Side-chain swaps in an antibody Fv against a FliG C-terminal domain

Target, a FliG C-terminal domain-containing protein from Pseudomonadota: KLAPLPENLVDVDDRSIQRLLQEVDSESLLIALKGAEQPLREKFLRNMSQRAADILRDDLANRGPVRLSQVENEQKAILLIVRRLAETGEMVIGSGEDTYV

Starting Fv: VH: EVQLVESGGGLVKPGGSLRLSCAASGFTFSQYDMHWVRQAPGKGLEWVSSIRGSTSKTYYADSVKGRFTISRDNSGNSLFLQMNSLRVEDTAVYYCARELNDKRYYLGGYYLDNWGQGTLVTVSS VL: QSVLTQTPSASGTPGQRVTISCSGSRSNIDRFLVYWFQQFPGAAPQLLIYRNNERPSGVPARFSGSKSDTSASLAISGLRSEDEAHYYCAADDGILSDLVFGGGTKVTVL

The two are predicted to dock like this:
Amino acid sequence: KLAPLPENLVDVDDRSIQRLLQEVDSESLLIALKGAEQPLREKFLRNMSQRAADILRDDLANRGPVRLSQVENEQKAILLIVRRLAETGEMVIGSGEDTYV
Amino acid sequence: EVQLVESGGGLVKPGGSLRLSCAASGFTFSQYDMHWVRQAPGKGLEWVSSIRGSTSKTYYADSVKGRFTISRDNSGNSLFLQMNSLRVEDTAVYYCARELNDKRYYLGGYYLDNWGQGTLVTVSS
Amino acid sequence: QSVLTQTPSASGTPGQRVTISCSGSRSNIDRFLVYWFQQFPGAAPQLLIYRNNERPSGVPARFSGSKSDTSASLAISGLRSEDEAHYYCAADDGILSDLVFGGGTKVTVL
């Protein structure tokens, strides 16, 4: 079972998040993280260089309200990337059980 | 045409100060992060400092922290490096470089796509 | 001492393939993207490769980059006399929060 973006990714190892960050479009990540809790935001931020994290923090602070449907759409788009990377073995997802796609 | 022209280099004694300038043209200066990179004679490249276009937040190599200050004047399309407490090991050609901010990705858009011709700083007694 | 370690020199004859190595660590090459710069004598460096293996407009396809774990490579296929230059790898470093460079590799065309 795949949960929405925020919860599944907090427990993913840092190297997998770094791989995901190389694939996720900046607008998609920004909008998806507007709808995320602080622990998940910090998970992404700590896996960025200081300069990239500063840019994302500024973007999060300066971006105005976004529609919930847009947040959900971008979170789904990121989950598709996560599934693709997991299928190719480039990410490891879940609690150590087989990844269901 | 993107142009970056450094100036302000010269001969200075240890403990002295110099202020380098970089005049930018051919692009919207305020939208780009800018860097100083130096190269001691006959040696390789060493990153010195950077400053963001949007917030003007600054970053420094450990070797220059506390002695060098990077700044920018976005209305005047200029980048600066104030160098204080200069040491012999600061002798180098100092390059101004533009970082292309590939806004498509947070983790992959920062590369130095345009460089000036450099200005020589010699620190010698 | 440079943060990233490069072989100091490499050589080849026209038409050959030359490979330049760049060794780093988990704090830089492994986690972040690699850049390569070409510097001709008396000139400023020029960007050659970004995002590990992408070429800016105007850089010929015979230049290619790759990385694996903490190491990166630049390959020059079909070596030409005009490729004689110094080549520098660079990466962001997560500990230093800045751009780190290799010591450079002088490529000589025989």
């Amino acid at each position: 079972k795949l949960a929405p973006l925020p919860e599944n990714l907090v427990d993913v190892d840092d190297r997998s998040i770094q791989r995901l960050l190389q694939e996720v479009d900046s607008e998609s990540l920004l909008i998806a993280l507007k709808g995320a809790e602080q622990p998940l935001r910090e998970k992404f931020l700590r896996n960025m260089s200081q300069r990239a994290a500063d840019i994302l923090r500024d973007d999060l602070a300066n971006r105005g309200p976004v529609r919930l449907s847009q947040v959900e759409n971008e979170q789904k788009a990121i989950l598709l990337i996560v599934r693709r990377l997991a299928e190719t073995g480039e990410m490891v997802i879940g609690s150590g059980e087989d990844t269901y796609v | 045409e993107v142009q970056l022209v450094e100036s302000g280099g010269g001969l200075v004694k240890p403990g002295g100060s110099l202020r380098l300038s970089c005049a930018a043209s051919g692009f919207t200066f305020s939208q780009y992060d800018m860097h100083w990179v130096r190269q001691a004679p006959g040696k390789g490249l060493e990153w010195v400092s950077s400053i963001r276009g949007s917030t003007s937040k600054t970053y420094y190599a450990d070797s220059v922290k506390g002695r060098f200050t990077i700044s920018r004047d976005n209305s005047g399309n200029s980048l600066f490096l104030q160098m204080n407490s200069l040491r012999v090991e600061d002798t180098a050609v100092y390059y101004c470089a533009r970082e292309l901010n590939d806004k498509r990705y947070y983790l992959g858009g920062y590369y130095l796509d345009n460089w000036g011709q450099g200005t020589l700083v010699t620190v010698s007694s | 001492q440079s943060v990233l370690t490069q072989t100091p020199s490499a050589s080849g004859t026209p038409g050959q393939r030359v490979t330049i190595s760049c060794s780093g660590s988990r704090s830089n090459i492994d986690r972040f993207l690699v850049y390569w710069f070409q510097q001709f004598p008396g000139a400023a460096p020029q960007l050659l490769i970004y995002r590990n293996n992408e070429r800016p407009s105007g850089v010929p396809a015979r230049f290619s980059g790759s990385k694996s774990d903490t190491s990166a490579s630049l390959a020059i296929s079909g070596l030409r006399s005009e490729d004689e230059a110094h080549y520098y790898c660079a990466a962001d470093d997560g500990i230093l929060s800045d751009l780190v460079f290799g010591g450079g590799t002088k490529v000589t065309v025989l």

The site is mostly helical and spans two stretches of the target, Arg15 to Leu30 and Arg46 to Asp59. CDR-H3 reaches both, with VH Tyr106 lying against target Leu29, Met48, Ile55 and Leu56. CDR-H2 faces target Asp54 and Asp58, while CDR-L1 meets Arg15, Gln18, Gln22, Met48 and Ser49.

Residues are numbered sequentially along each chain; those marked VH or VL are the antibody's, and the rest are the target's. All structures and binding outcomes here are predictions from computer modeling, not measurements. Each variant is made from and compared with the current lead, initially the starting Fv.

1. VL F32L replaces a CDR-L1 ring that rests against Met48 and Ser49. Predicted binding is essentially unchanged, and the swap is not kept. Leucine reaches the same residues, suggesting that this contact needs no aromatic ring.

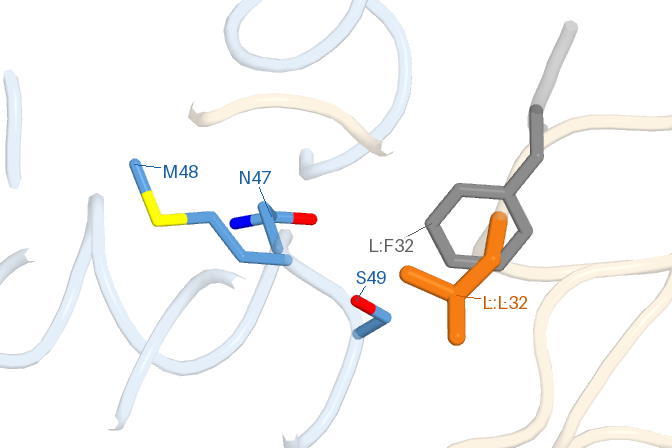
VL F32L beside target Asn47, Met48 and Ser49, with the old side chain gray, the new one orange and target residues blue. Only one of the repeated predictions is pictured each time, with dashes for its possible hydrogen bonds; the text goes by what most predictions agree on, which may be fewer bonds.

2. VH R52I removes a CDR-H2 arginine that lies along Asp54 and Ile55 and forms a salt bridge with Asp58. Predicted affinity stays about level, so the arginine remains. Isoleucine keeps the Ile55 contact and adds Arg51. Either the salt bridge contributes little, or the new nonpolar contact offsets its loss.

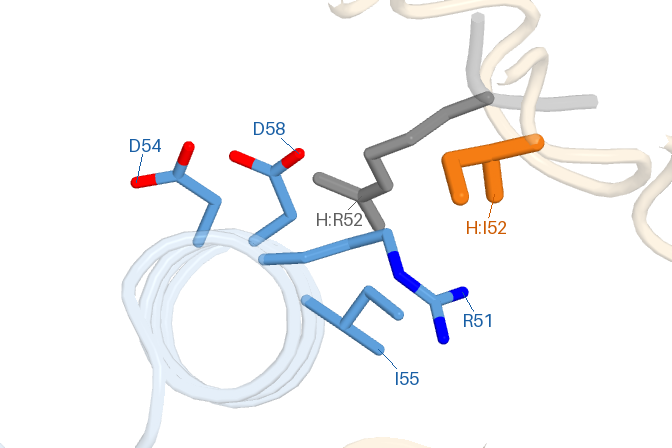
VH R52I with target Arg51, Asp54, Ile55 and Asp58.

3. VL D92W puts a large ring at a CDR-L3 position with no consistent target contact. The variant is predicted to bind more weakly and is dropped. Tryptophan only grazes Arg51, while VL Arg51 loses its hydrogen bond to the Gln22 backbone and VH Tyr106 loses side-chain contact with Asp59 apart from its hydrogen bond. The bulk may disturb the fit while adding little itself.

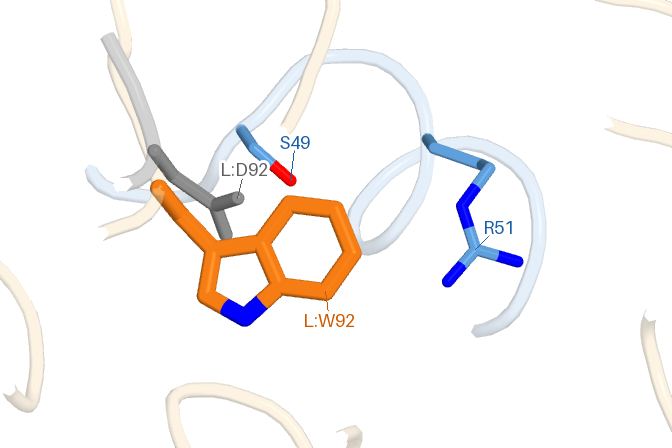
VL D92W near target Ser49 and Arg51.

4. VL L99A shortens another CDR-L3 residue that has no steady contact with the target. Predicted binding is stronger, and this variant becomes the current lead. Alanine does not reach the target either, but contacts change elsewhere. VH Arg52 gains a salt bridge to Asp59, and VH Lys103 meets Asp25 and takes over a backbone-to-backbone hydrogen bond with Ser26 from VH Arg104. VH Tyr105 leaves Glu23 and Val24. The benefit is probably indirect, perhaps from room for CDR-H3 to settle differently.

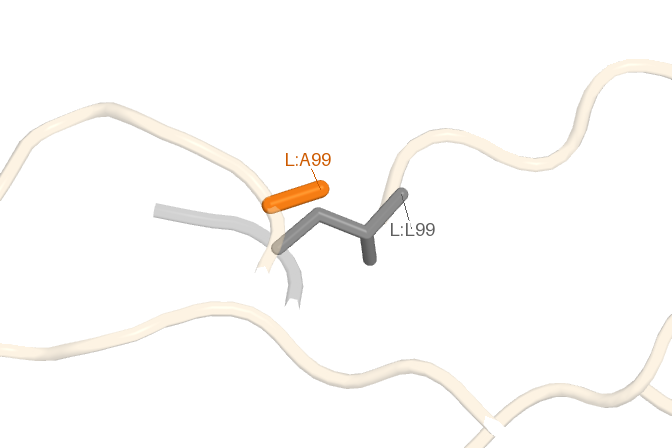
VL L99A, with no target residue near enough to be drawn.

5. VH Y111A removes a CDR-H3 ring that makes no lasting target contact. The predicted effect is neutral, and the lead keeps its tyrosine. Alanine also stays clear of the target. Contacts are traded elsewhere, including VH Arg52 switching from Asp59 to Asp58, with no apparent net benefit.

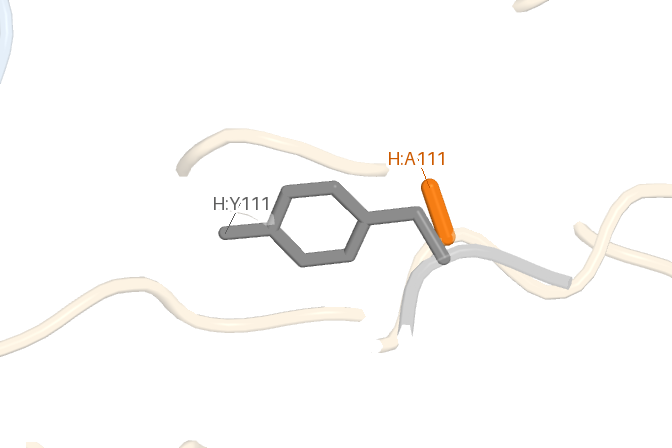
VH Y111A, with no target residue within drawing range.

6. VH R104Q changes a CDR-H3 arginine that hydrogen-bonds to the backbone of Gln22 and Glu23, lies against Glu23 and Val24, and pairs with Asp25. Predicted affinity is lower, so the swap is set aside. Glutamine retains only the bond to Gln22. Shorter and uncharged, it probably cannot match arginine's ability to engage backbone carbonyls and an acidic side chain together.

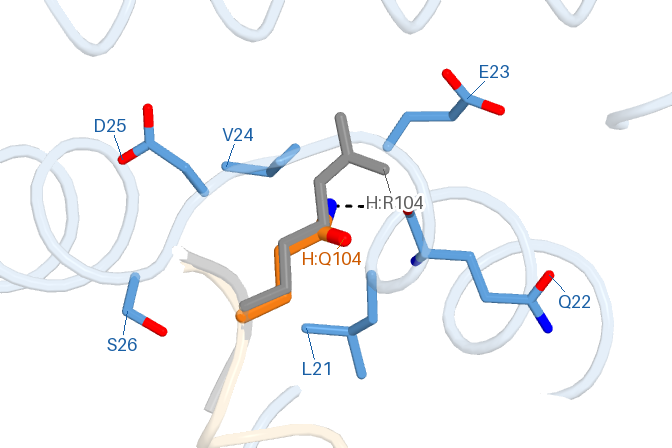
VH R104Q along target residues Leu21 to Ser26.

7. VL L33V trims a CDR-L1 leucine that touches Gln22. This variant is predicted to bind more tightly and becomes the current lead, carrying VL L99A + L33V. Valine has no steady target contact, and the salt bridge from VH Arg52 to Asp59 disappears. These losses do not explain the gain, though a smaller side chain might ease local crowding.

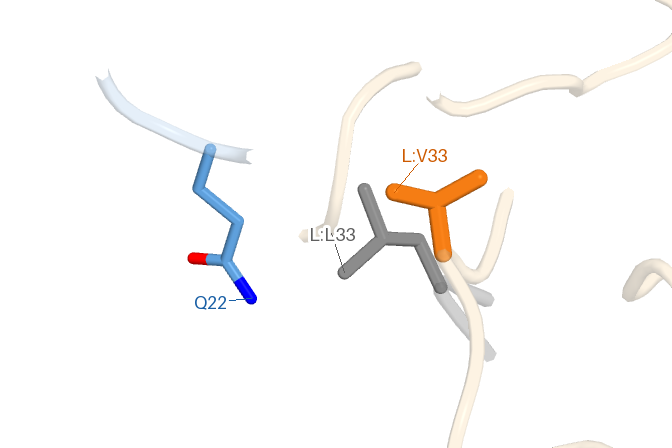
VL L33V near target Gln22.

8. VH Y106D replaces the CDR-H3 tyrosine that nestles against Ser26, Met48, Ile55 and Leu56, hydrogen-bonding to Asp59 and, through its backbone, to Ser26. Predicted binding is far weaker, and the lead stands. The Fv shifts on the target, leaving aspartate with only a backbone-to-backbone hydrogen bond to Ser49. VH Lys103 also loses Asp25 and Ser26. A short acid is likely a poor match for a largely nonpolar patch bordered by Asp59.

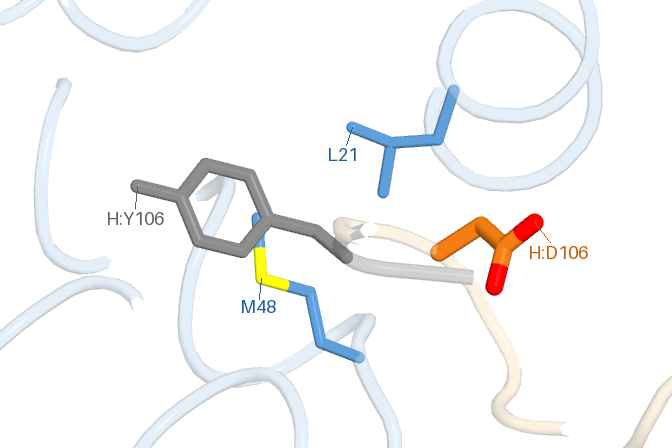
VH Y106D with target Leu21 and Met48, the earlier binder superimposed on the new pose.

9. VH Y106W offers a larger ring in place of the same tyrosine, with its nonpolar contacts and hydrogen bond to Asp59. Predicted affinity is much lower, and tyrosine stays. Tryptophan touches Leu21, Asp25, Ser26, Leu29, Met48 and Leu56 and hydrogen-bonds to the backbone at Val24 and Ser49, but misses Ile55 and Asp59. VH Lys57 and VH Tyr59 both lose their polar links to Asp54. Taken with the aspartate variant, this suggests that the patch suits tyrosine's particular size and hydroxyl, and that broader contact is no substitute.

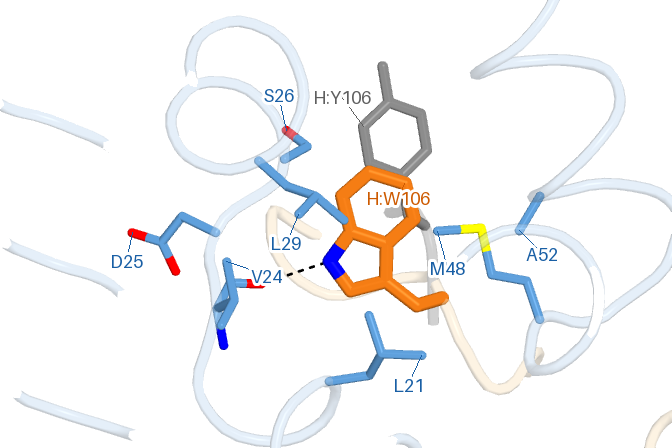
VH Y106W among target Leu21, Val24, Asp25, Ser26, Leu29, Met48 and Ala52.

10. VL D30Q neutralizes the CDR-L1 aspartate that forms a salt bridge with Arg15. Predicted binding is about the same, and the swap is not adopted. Glutamine merely brushes Arg15 and Gln18, so the charge pair seems dispensable.

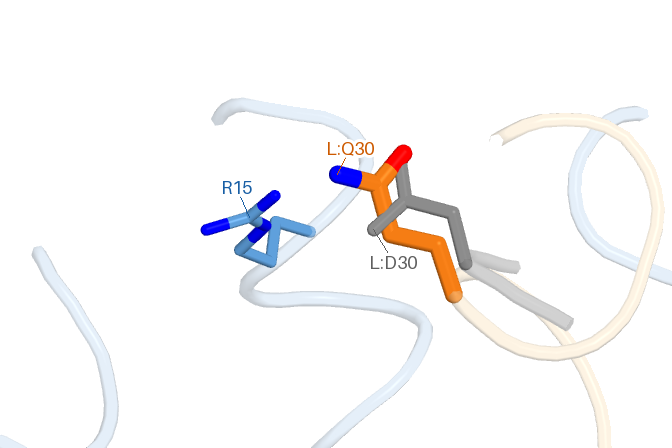
VL D30Q beside target Arg15.

11. VH R52Y replaces an arginine that, in the current lead, touches only Ile55. The predicted effect is strongly negative, so the variant is discarded. Tyrosine contacts Arg51, Asp54 and Ile55 and hydrogen-bonds to the Arg51 backbone. However, VH Lys103 and VH Arg104 both lose Asp25, and VL Arg26 comes close to the like-charged Arg15. Since isoleucine is tolerated here in the starting Fv, the likely problem is the rigid ring displacing the interface, rather than the missing charge.

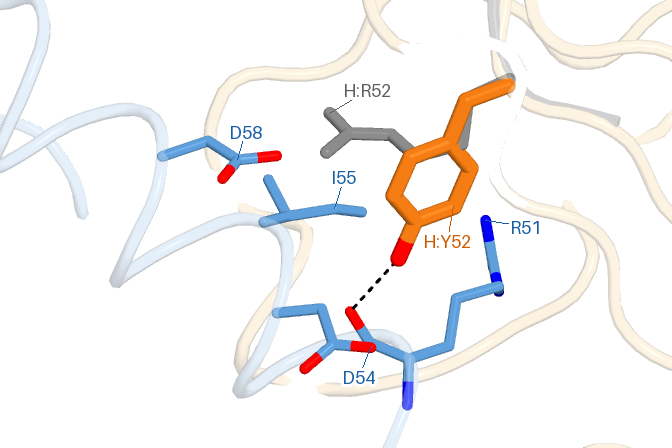
VH R52Y with target Arg51, Asp54, Ile55 and Asp58, the earlier binder overlaid on the new pose.

12. VL D30K reverses the charge of the aspartate paired with Arg15. The variant is predicted to bind more weakly and is not carried forward. Lysine finds no stable target contact. Because glutamine gives up the same salt bridge without cost, the penalty probably comes from placing a positive charge near Arg15.

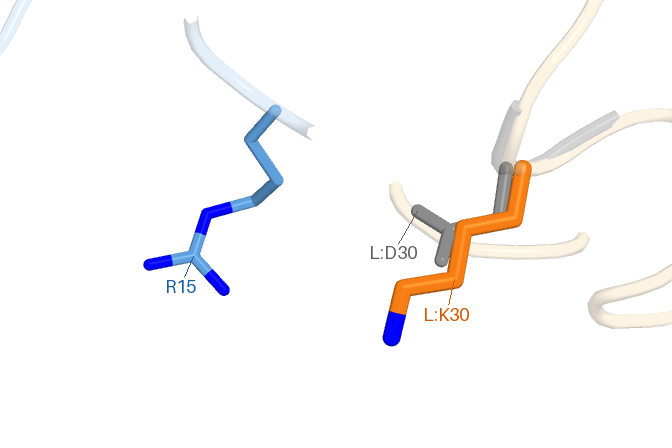
VL D30K near target Arg15.

13. VL F32Y adds a hydroxyl to the ring lying against Met48 and Ser49. Predicted affinity hardly moves, and phenylalanine is retained. Tyrosine keeps those contacts and adds a hydrogen bond to the Met48 backbone, which may only repay the cost of displacing water.

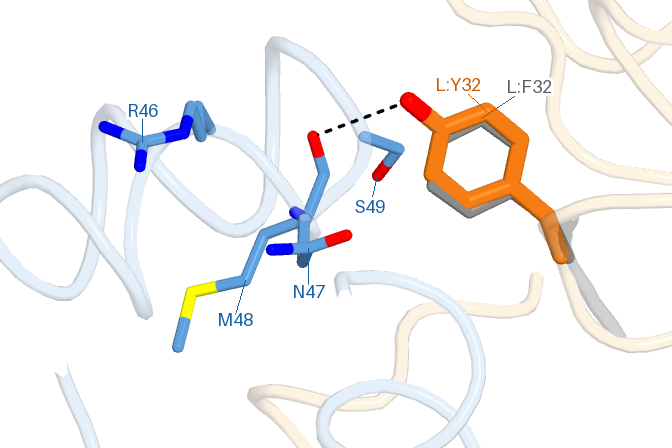
VL F32Y alongside target Arg46, Asn47, Met48 and Ser49.

14. VL R31S shortens a CDR-L1 arginine that, in the current lead, hydrogen-bonds to the Arg46 backbone. Predicted binding is weaker, so the arginine stays. Serine makes only a glancing contact with Gln18 and appears too short to reach the Arg46 carbonyl.

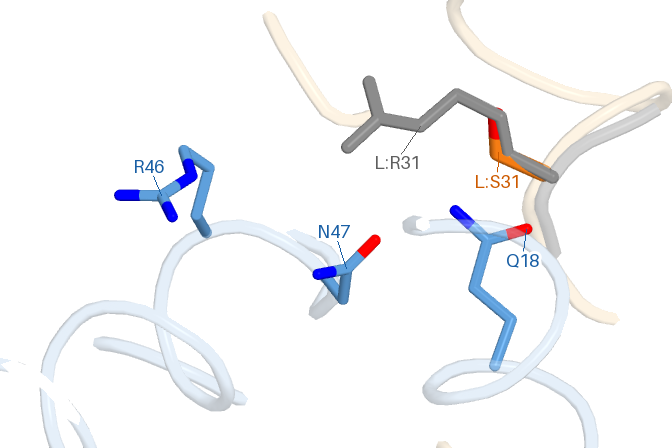
VL R31S with target Gln18, Arg46 and Asn47.

15. VH E99K reverses the charge of a CDR-H3 glutamate that pairs with Arg51. The predicted effect is negligible, and the lead is unchanged. Lysine makes no steady target contact. VH Asp33 also loses Arg51, and VH Lys57 and VH Tyr59 lose their polar links to Asp54. New contacts, including VH Trp47 with Arg51 and VH Arg52 with Asp59, may compensate, but they do not clearly account for the tolerance.

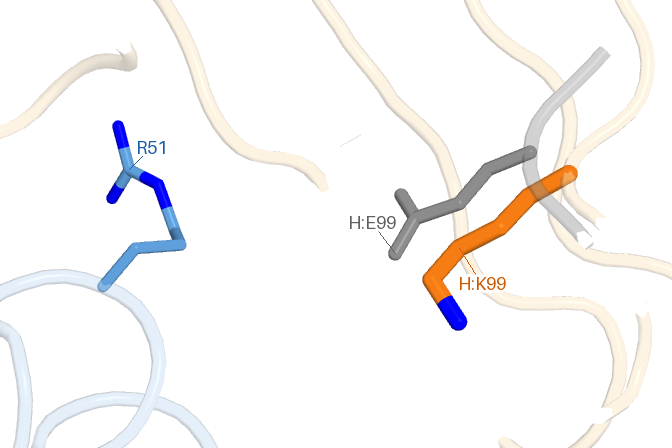
VH E99K near target Arg51.

The best design overall is VL L99A + L33V. It is predicted to bind far more tightly than the starting Fv, and its interface is modeled with confidence.

Final Fv: VH: EVQLVESGGGLVKPGGSLRLSCAASGFTFSQYDMHWVRQAPGKGLEWVSSIRGSTSKTYYADSVKGRFTISRDNSGNSLFLQMNSLRVEDTAVYYCARELNDKRYYLGGYYLDNWGQGTLVTVSS VL: QSVLTQTPSASGTPGQRVTISCSGSRSNIDRFVVYWFQQFPGAAPQLLIYRNNERPSGVPARFSGSKSDTSASLAISGLRSEDEAHYYCAADDGILSDAVFGGGTKVTVL

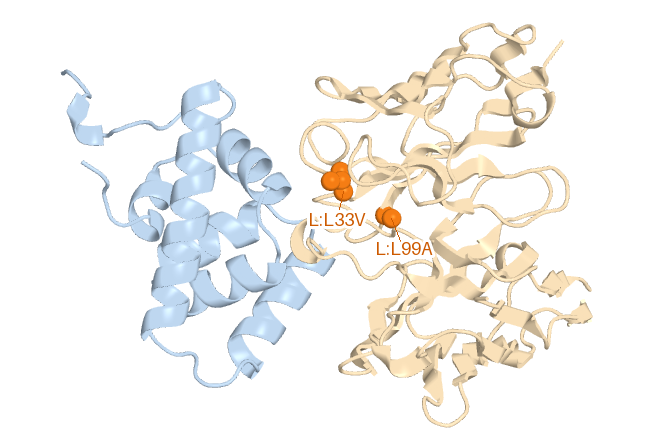
The final complex, with the target pale blue, the Fv pale orange and the side chains that differ from the start as orange spheres.

The predictions favor an interface built around CDR-H3. VH 106 wants tyrosine, with its ring against Met48, Ile55 and Leu56 and a hydrogen bond to Asp59; both aspartate and tryptophan carry large predicted penalties. Arginine is favored at VH 104, for Asp25 and the neighboring backbone, and at VL 31, for the Arg46 backbone. Smaller nonpolar residues are preferred at VL 33 and VL 99, although neither valine nor alanine holds a steady target contact.

There is latitude elsewhere. VL 32 accepts leucine, phenylalanine or tyrosine, VH 111 tolerates alanine, and the salt bridges from VH 52, VH 99 and VL 30 can each be given up with little predicted change. The predictions argue against tyrosine at VH 52, tryptophan at VL 92 and a positive charge at VL 30, opposite Arg15. They also favor judging a larger side chain by the contacts it preserves across the whole interface, as well as those it makes itself.